Researcher: An aspartate sits on a strand of this target, an mRNA interferase from Clostridia, flanked by an isoleucine and a tyrosine. A nanobody is modelled against that patch.

The target sequence is MYKKRPYKVRQGEIYYVDFPESRGSVQKGIRPVIIIQNNRLNRNSTTFVCALITSQIKRLDLHEHVLLPEMKGLPKRSMVMAEQQATVALEQLIDYRGRVDWEIFKKINSAVRICEKTKKEQY

The starting nanobody is DVQLVESGGGLVQAGGSLGLSCAASGTISKIYTMGWYRQAPGKQREMVATSLSDGRLLYADSAKGRFTISRDNAKNTVYLQMNSLKPEDTAVYYCNYVDIPDLGVPRRYWGQGTQVTVSS

Modelled complex:
């Protein structure tokens, strides 16, 4: 019996993910996401922090929204919503759609930090 | 449209083995995912194993080491070999197909299900 090669989920990868209906969930159905969890955690985890992607392009003035470049894995014009994060399990991954390049991921990373940033006087 | 034909279910004693088969036909997309889900009485349907379009294989923890999913792309057929079966594997097993179109949104299709019963 041979061992299967470990499945590797990497930061910046885009997947279609199945969000089953559950009480309190705001996402239903198969939706694209981008993995924002870093690769050290990805290597050691069966769950992955991600941000949702939408083709409903609204509020590009918000710093937490990042327009994605055209890519064959996402046929519609799409944007990342860094404020809409989820933790997904390996079994929720439906299909791999591609990986953004470093320049684009830097923008997504900055958008994520904006969502978490605060100052003492605003805390 | 996509039609799924499942086969291979039945009654088996604990420790035994079964092989499931599911063939997809109709308008088959260039890129698709196939897999197996199951639902026991009173429980929610759960993923057992999935073969992604790029060849990556996903297994639920309950299936690892005992079940093997495989896929024949020429026949648009997915298989599930189930070994070391336990009474808790008793469920209706559903073939699942998700088309990944070039344009539009993915669509999920289900088979009618096949009963697997594992007696002690």
């Amino acid at each position: 019996m041979y061992k299967k090669r470990p499945y590797k989920v990497r930061q910046g990868e885009i997947y279609y993910v199945d969000f089953p209906e559950s009480r309190g969930s705001v996402q239903k159905g198969i939706r694209p996401v981008i993995i924002i969890q870093n690769n050290r955690l990805n290597r050691n985890s069966t769950t992955f922090v991600c941000a949702l992607i939408t083709s409903q392009i609204k509020r590009l003035d918000l710093h937490e929204h990042v327009l994605l470049p055209e890519m064959k894995g996402l046929p519609k014009r799409s944007m990342v919503m860094a404020e809409q994060q989820a933790t997904v399990a390996l079994e929720q991954l439906i299909d791999y759609r591609g990986r953004v390049d470093w320049e684009i991921f830097k923008k997504i990373n900055s958008a994520v930090r904006i969502c978490e940033k605060t100052k003492k006087e605003q805390y | 449209d996509v039609q799924l034909v499942e086969s291979g279910g039945g009654l088996v004693q604990a420790g035994g083995s079964l092989g499931l088969s599911c063939a997809a036909s109709g308008t088959i997309s260039k890129i698709y995912t196939m897999g197996w889900y199951r639902q026991a009485p009173g429980k929610q349907r759960e993923m057992v194993a999935t073969s992604l379009s790029d060849g990556r294989l996903l297994y639920a923890d309950s299936a690892k080491g005992r079940f093997t999913i495989s896929r024949d792309n020429a026949k648009n057929t997915v298989y599930l070999q189930m070994n070391s079966l336990k009474p808790e594997d008793t469920a209706v097993y559903y073939c699942n197909y998700v088309d990944i179109p070039d344009l539009g949104v993915p669509r999920r299709y289900w088979g009618q299900g096949t009963q697997v019963t594992v007696s002690s």

How do they meet?

Modeller: All structures and binding effects here are computed predictions, not laboratory measurements. Numbering runs sequentially along each chain, without an antibody scheme. The nanobody's Ser53 hydrogen-bonds to that aspartate, the target's Asp95, and its Thr33 to the backbone of neighbouring Ile94. CDR2 reaches the target's Tyr7 and Tyr15, while CDR3 covers its Tyr16, Asp18 and Ile30.

Researcher: What does Arg56→Tyr do in CDR2?

Modeller: It underperforms the start in silico. Arginine hydrogen-bonds to the target's Tyr7 and Tyr15, whereas the tyrosine candidate has no reliable pose. A rigid, neutral ring may be a poor replacement for a flexible, charged chain.

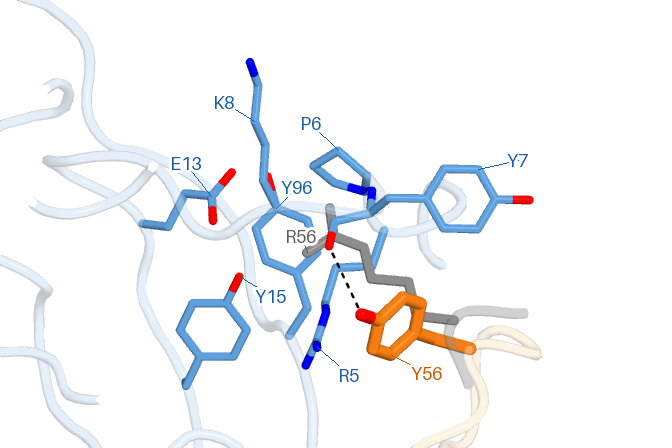
Arg56→Tyr near the target's Tyr7, Glu13 and Tyr15, with the old side chain gray, the new one orange and target residues blue. Dashes in these pictures mark polar contacts in a single prediction; only those that persist from model to model count as bonds in the text.

Researcher: And Ile31→Glu in CDR1?

Modeller: It ranks higher and becomes the best design so far. Isoleucine only grazes the target's Asp95 and Arg97. Glutamate forms a salt bridge with Arg97, which apparently outweighs the like charge of nearby Asp95. Other contacts shift too, with the nanobody's Arg56 now pairing with the target's Glu13.

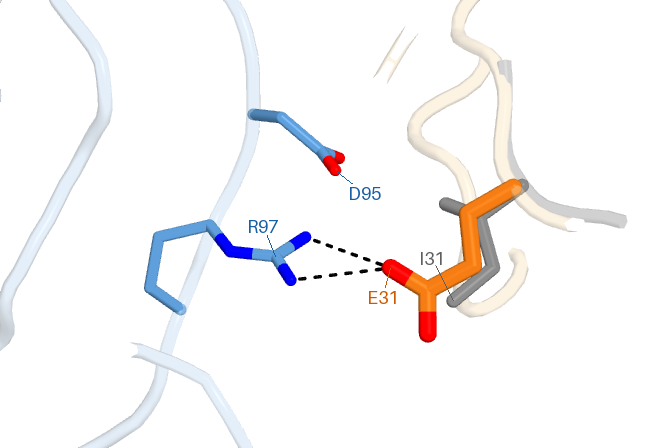
Ile31→Glu beside the target's Asp95 and Arg97.

Researcher: What about Thr33→Asp + Ser53→Ile + Arg56→Ile + Leu57→His, across CDR1 and CDR2?

Modeller: That is a large predicted loss, with no dependable pose. It removes both hydroxyls that bond to the target's Asp95, puts a negative charge nearby and gives up the Glu13 salt bridge. Any of these could contribute.

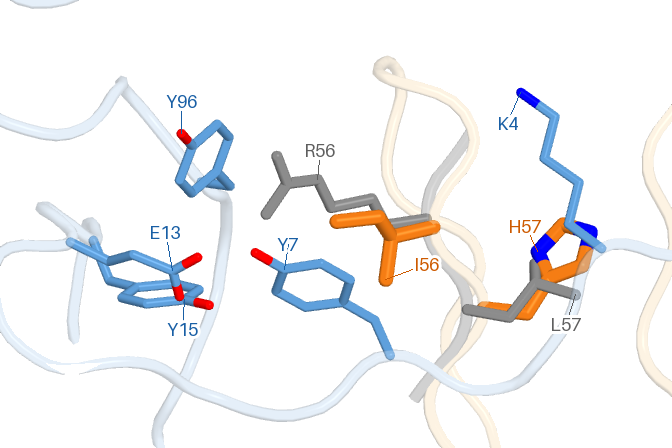
Arg56→Ile + Leu57→His laid onto the earlier pose, near the target's Lys4, Tyr7 and Glu13.

Researcher: How does Ile100→Leu fare in CDR3?

Modeller: It is inferior by the score. Isoleucine rests against the target's Tyr16 and Asp95, and with leucine the placement becomes uncertain. The two are equally large and hydrophobic, so shape probably matters here.

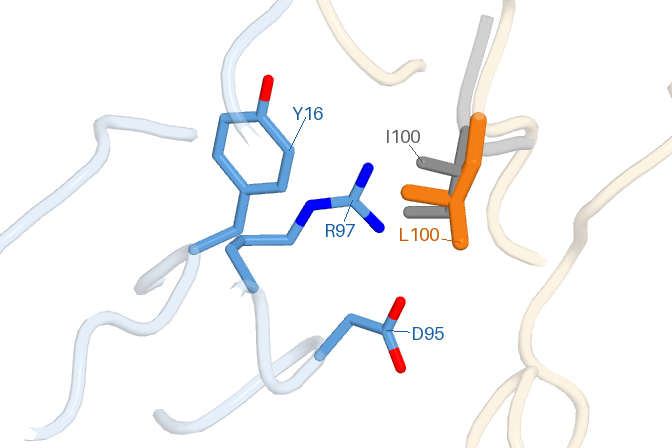
Ile100→Leu beside the target's Tyr16, Asp95 and Arg97.

Researcher: And Thr33→Met + Ser53→Arg + Pro106→Trp + Arg108→Met, spanning all three CDRs?

Modeller: Together they are predicted to impair binding severely, and no convincing pose emerges. The hydroxyls facing the target's Asp95 go, as does the salt bridge to its Asp18. Bulky tryptophan also replaces a proline nestled against the target's Tyr16 and Ile30. The individual effects cannot be separated.

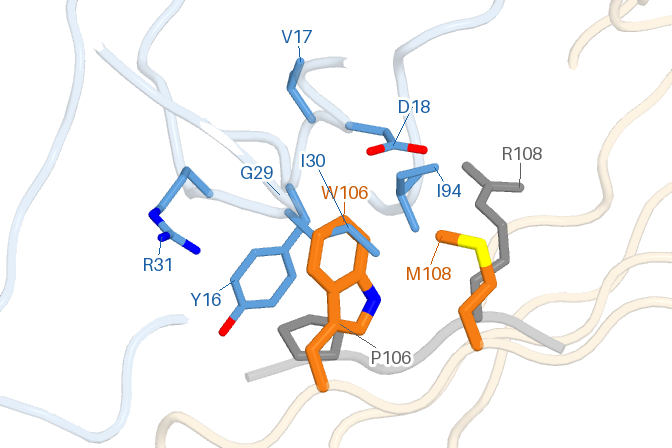
Pro106→Trp + Arg108→Met laid onto the earlier pose, near the target's Tyr16, Asp18 and Ile30.

Researcher: What happens with Tyr59→Phe in CDR2?

Modeller: It ranks about level and is not kept. Either ring lies against the target's Pro6, so the hydroxyl seems dispensable.

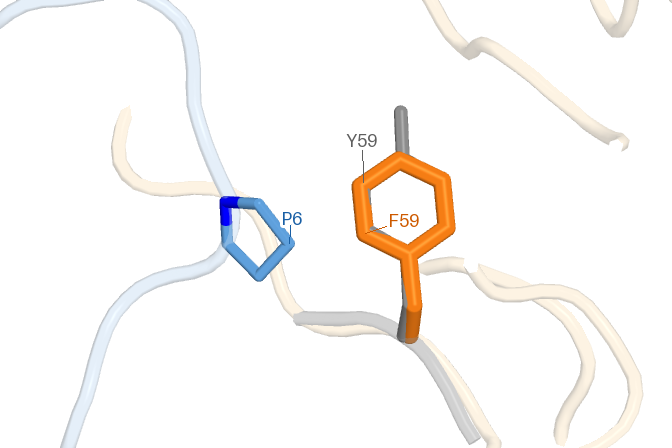
Tyr59→Phe beside the target's Pro6.

Researcher: And Ser53→Lys, in the same loop?

Modeller: This candidate ranks lower. Serine bonds to the target's Asp95 through both backbone and side chain, while lysine leaves the pose unresolved. Opposite charge is apparently no substitute for a short, well-placed hydroxyl.

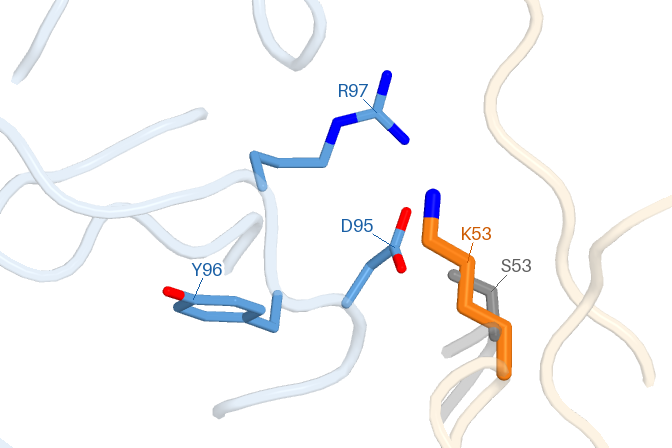
Ser53→Lys near the target's Asp95, Tyr96 and Arg97.

Researcher: What of Arg108→Ser in CDR3?

Modeller: It is a predicted loss. Arginine forms a salt bridge with the target's Asp18, whereas the short, neutral serine makes no lasting contact. Reach and charge probably both count.

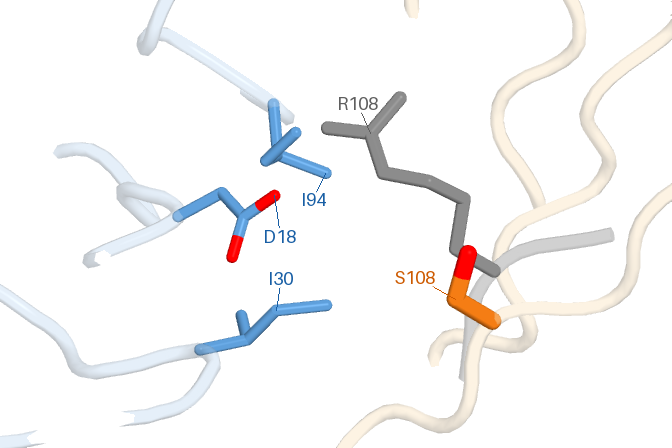
Arg108→Ser near the target's Asp18 and Ile30.

Researcher: How does Ser53→Pro compare?

Modeller: It underperforms badly in silico, without a trustworthy pose. Proline has neither a hydroxyl nor a backbone NH to offer the target's Asp95, and it may also distort CDR2.

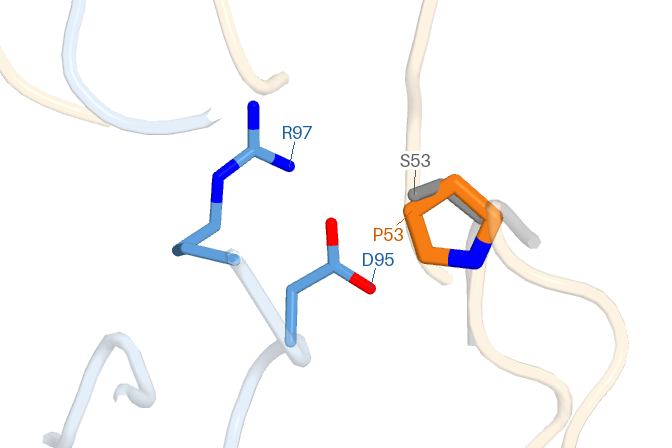
Ser53→Pro laid onto the earlier pose, near the target's Asp95 and Arg97.

Researcher: And Leu52→Thr in CDR2 with Ile100→Gly + Pro106→Leu + Arg108→Lys in CDR3?

Modeller: The combination is far inferior by the score and cannot be placed with confidence. Leu52 normally leans on the target's Asp95 and Tyr96, and Ile100 on its Tyr16 and Asp95. Shrinking both plausibly hollows out the interface, though the changes facing the target's Ile30 and Asp18 may also matter.

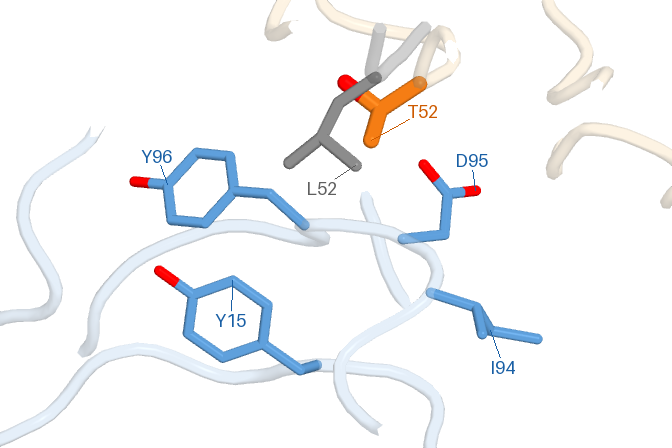
Leu52→Thr near the target's Tyr15, Ile94, Asp95 and Tyr96.

Researcher: What about Gly55→Thr + Tyr59→Leu + Asp102→Phe + Val105→Phe, in CDR2 and CDR3?

Modeller: It ranks far lower, with no settled pose. Tyr59 rests on the target's Pro6, but the other three only brush its Lys4, Pro75 and Arg31. Such light contacts do not explain so large a drop.

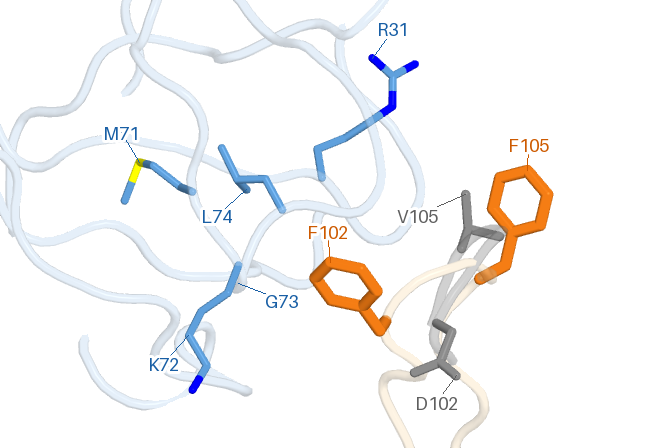
Asp102→Phe + Val105→Phe near the target's Arg31 and its Met71 to Leu74 stretch.

Researcher: And Leu52→His + Asp54→Asn + Arg56→Lys + Leu57→Thr, all in CDR2?

Modeller: The predicted loss is large, and the pose is uncertain. The original residues touch the target's Lys4, Tyr7, Glu13, Asp95 and Tyr96. Polar replacements for both leucines may weaken that packing, but no single substitution can be blamed.

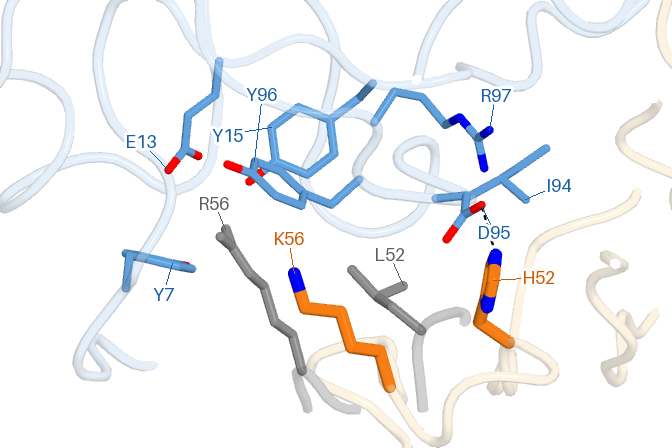
Leu52→His + Arg56→Lys near the target's Tyr7, Glu13, Tyr15 and Tyr96.

Researcher: What does Arg56→Leu do alone?

Modeller: It is predicted to impair binding greatly, and yields no credible pose. Leucine can reproduce neither arginine's salt bridge to the target's Glu13 nor its hydrogen bonds to Tyr7 and Tyr96. As with tyrosine, the missing positive charge is a plausible cause.

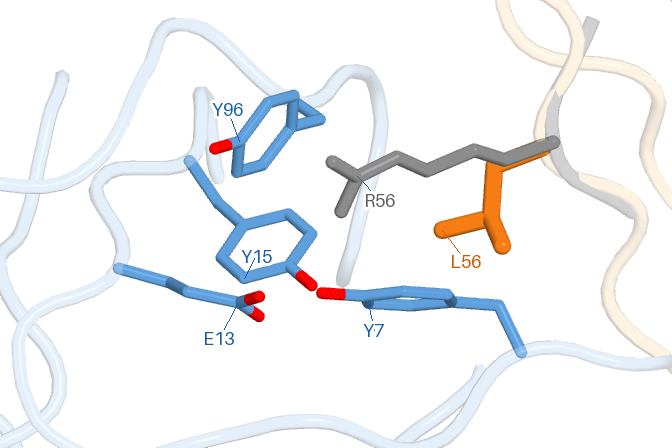
Arg56→Leu laid onto the earlier pose, among the target's Tyr7, Glu13, Tyr15 and Tyr96.

Researcher: And Leu52→Met?

Modeller: It outperforms the best design so far by a wide margin in silico, and takes its place. Leucine touches only the target's Asp95 and Tyr96, while methionine adds Tyr15, Leu93 and Ile94. Its longer, unbranched chain seems to fill this largely hydrophobic recess better. The nanobody's Thr33 also gains packing against Ile94.

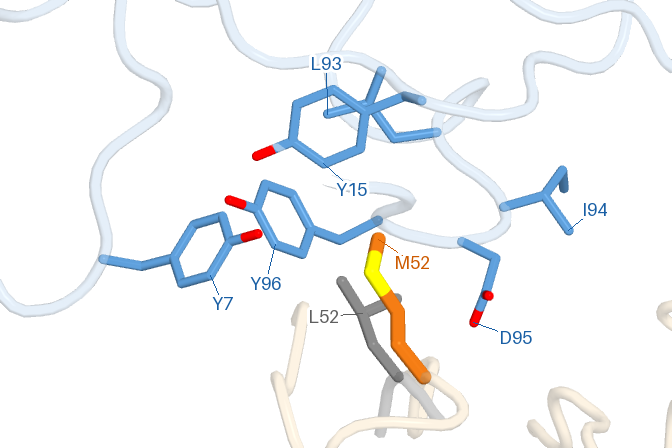
Leu52→Met among the target's Tyr15, Leu93, Ile94, Asp95 and Tyr96.

Researcher: What about Ser53→Ile + Asp54→Met + Ile100→Met + Val105→Leu, in CDR2 and CDR3?

Modeller: That candidate ranks much lower. Ile53 keeps the backbone bond to the target's Asp95 but loses the side-chain one, and the nanobody's Thr33 lets go of Ile94. Met54 moves from the target's Tyr96 to Arg97, Met100 keeps isoleucine's partners, and Leu105 touches nothing steadily. The lost hydrogen bonds are a likely cause, though not an isolated one.

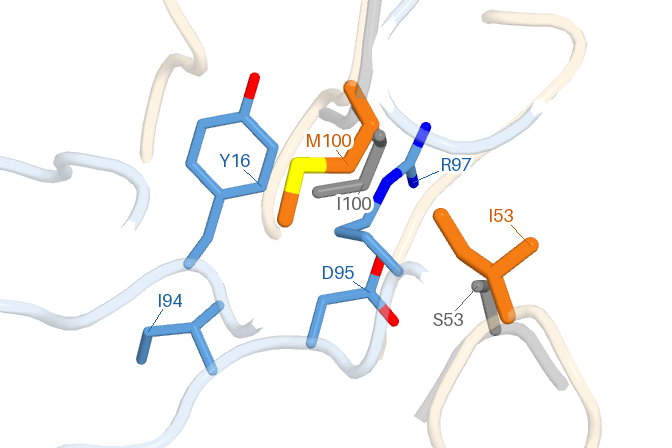
Ser53→Ile + Ile100→Met near the target's Tyr16, Ile94, Asp95 and Arg97.

Researcher: And Met52→Gln?

Modeller: It is inferior by the score. Glutamine hydrogen-bonds to the target's backbone at Leu93, Ile94 and Tyr96, but stops packing against Tyr15, Leu93 and Tyr96. The new bonds apparently do not repay the lost hydrophobic contact and the cost of burying an amide.

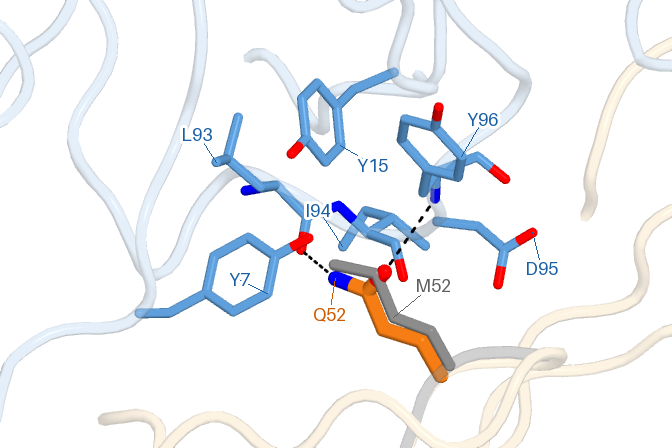
Met52→Gln among the target's Tyr15, Leu93, Ile94 and Tyr96.

Researcher: How does Leu58→Ile + Ile100→Phe + Gly104→Ser + Val105→Pro fare, in CDR2 and CDR3?

Modeller: It is a predicted gain, and all four are carried forward. Phe100 keeps the target's Tyr16 and Asp95 and adds Ile94 and Arg97. Ile58 keeps the target's Tyr7 and Leu90 but loses Leu93. Ser104 and Pro105 make no stable contact, yet may shape CDR3, which gains packing on the target's Ile30 and Pro75. The broad ring is an appealing explanation, but the credit belongs to the group.

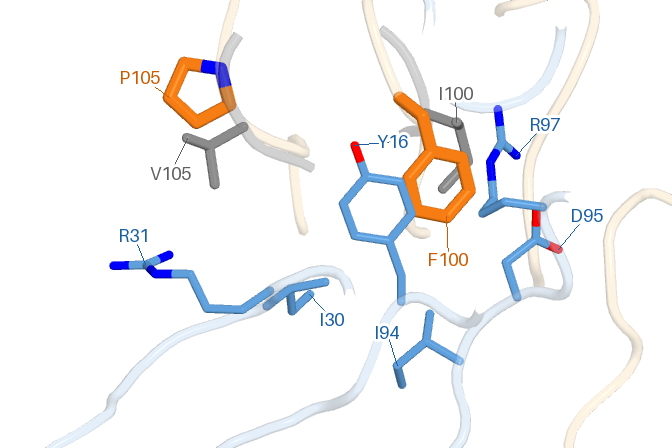
Ile100→Phe + Val105→Pro near the target's Tyr16, Ile30, Ile94 and Arg97.

Researcher: And Arg56→Lys by itself?

Modeller: It is about even by the score, so arginine stays. Lysine loses the salt bridge to the target's Glu13 but lies against its Tyr7 and Tyr96. A long, positive side chain may therefore matter more than that particular bridge.

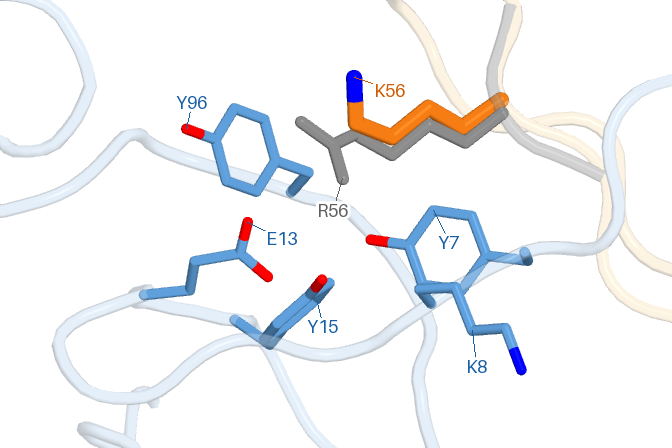
Arg56→Lys near the target's Tyr7, Glu13 and Tyr96.

Researcher: Which design is best overall?

Modeller: The one carrying Ile31→Glu + Leu52→Met + Leu58→Ile + Ile100→Phe + Gly104→Ser + Val105→Pro. It ranks far higher than the start, and its predicted interface is confident.

Its sequence is DVQLVESGGGLVQAGGSLGLSCAASGTISKEYTMGWYRQAPGKQREMVATSMSDGRLIYADSAKGRFTISRDNAKNTVYLQMNSLKPEDTAVYYCNYVDFPDLSPPRRYWGQGTQVTVSS

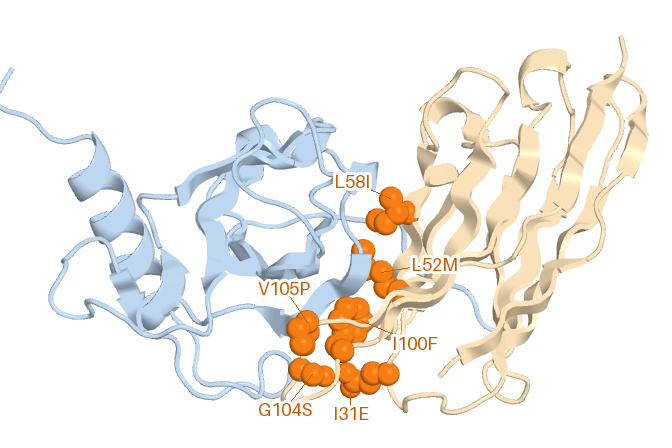
The final complex, with the target pale blue, the nanobody pale orange and side chains that differ from the start as orange spheres.

Researcher: So what does this target want from a binder?

Modeller: The predictions favor close coverage of the target's Leu93 to Arg97 stretch. On the nanobody, that means a flexible, hydrophobic methionine at 52 and small hydroxyl residues at 33 and 53, facing the target's Ile94 and Asp95. Phenylalanine at 100 suits the surface by the target's Tyr16, at least with its accompanying substitutions, and Val98 and Pro106 cover the target's Ile30.

Around this core they favor complementary charge: glutamate at 31 for the target's Arg97, arginine at 108 for its Asp18, and arginine or lysine at 56 near its Glu13. They argue against lysine or proline at 53, glutamine at 52, leucine at 100, serine at 108 and uncharged hydrophobic residues at 56.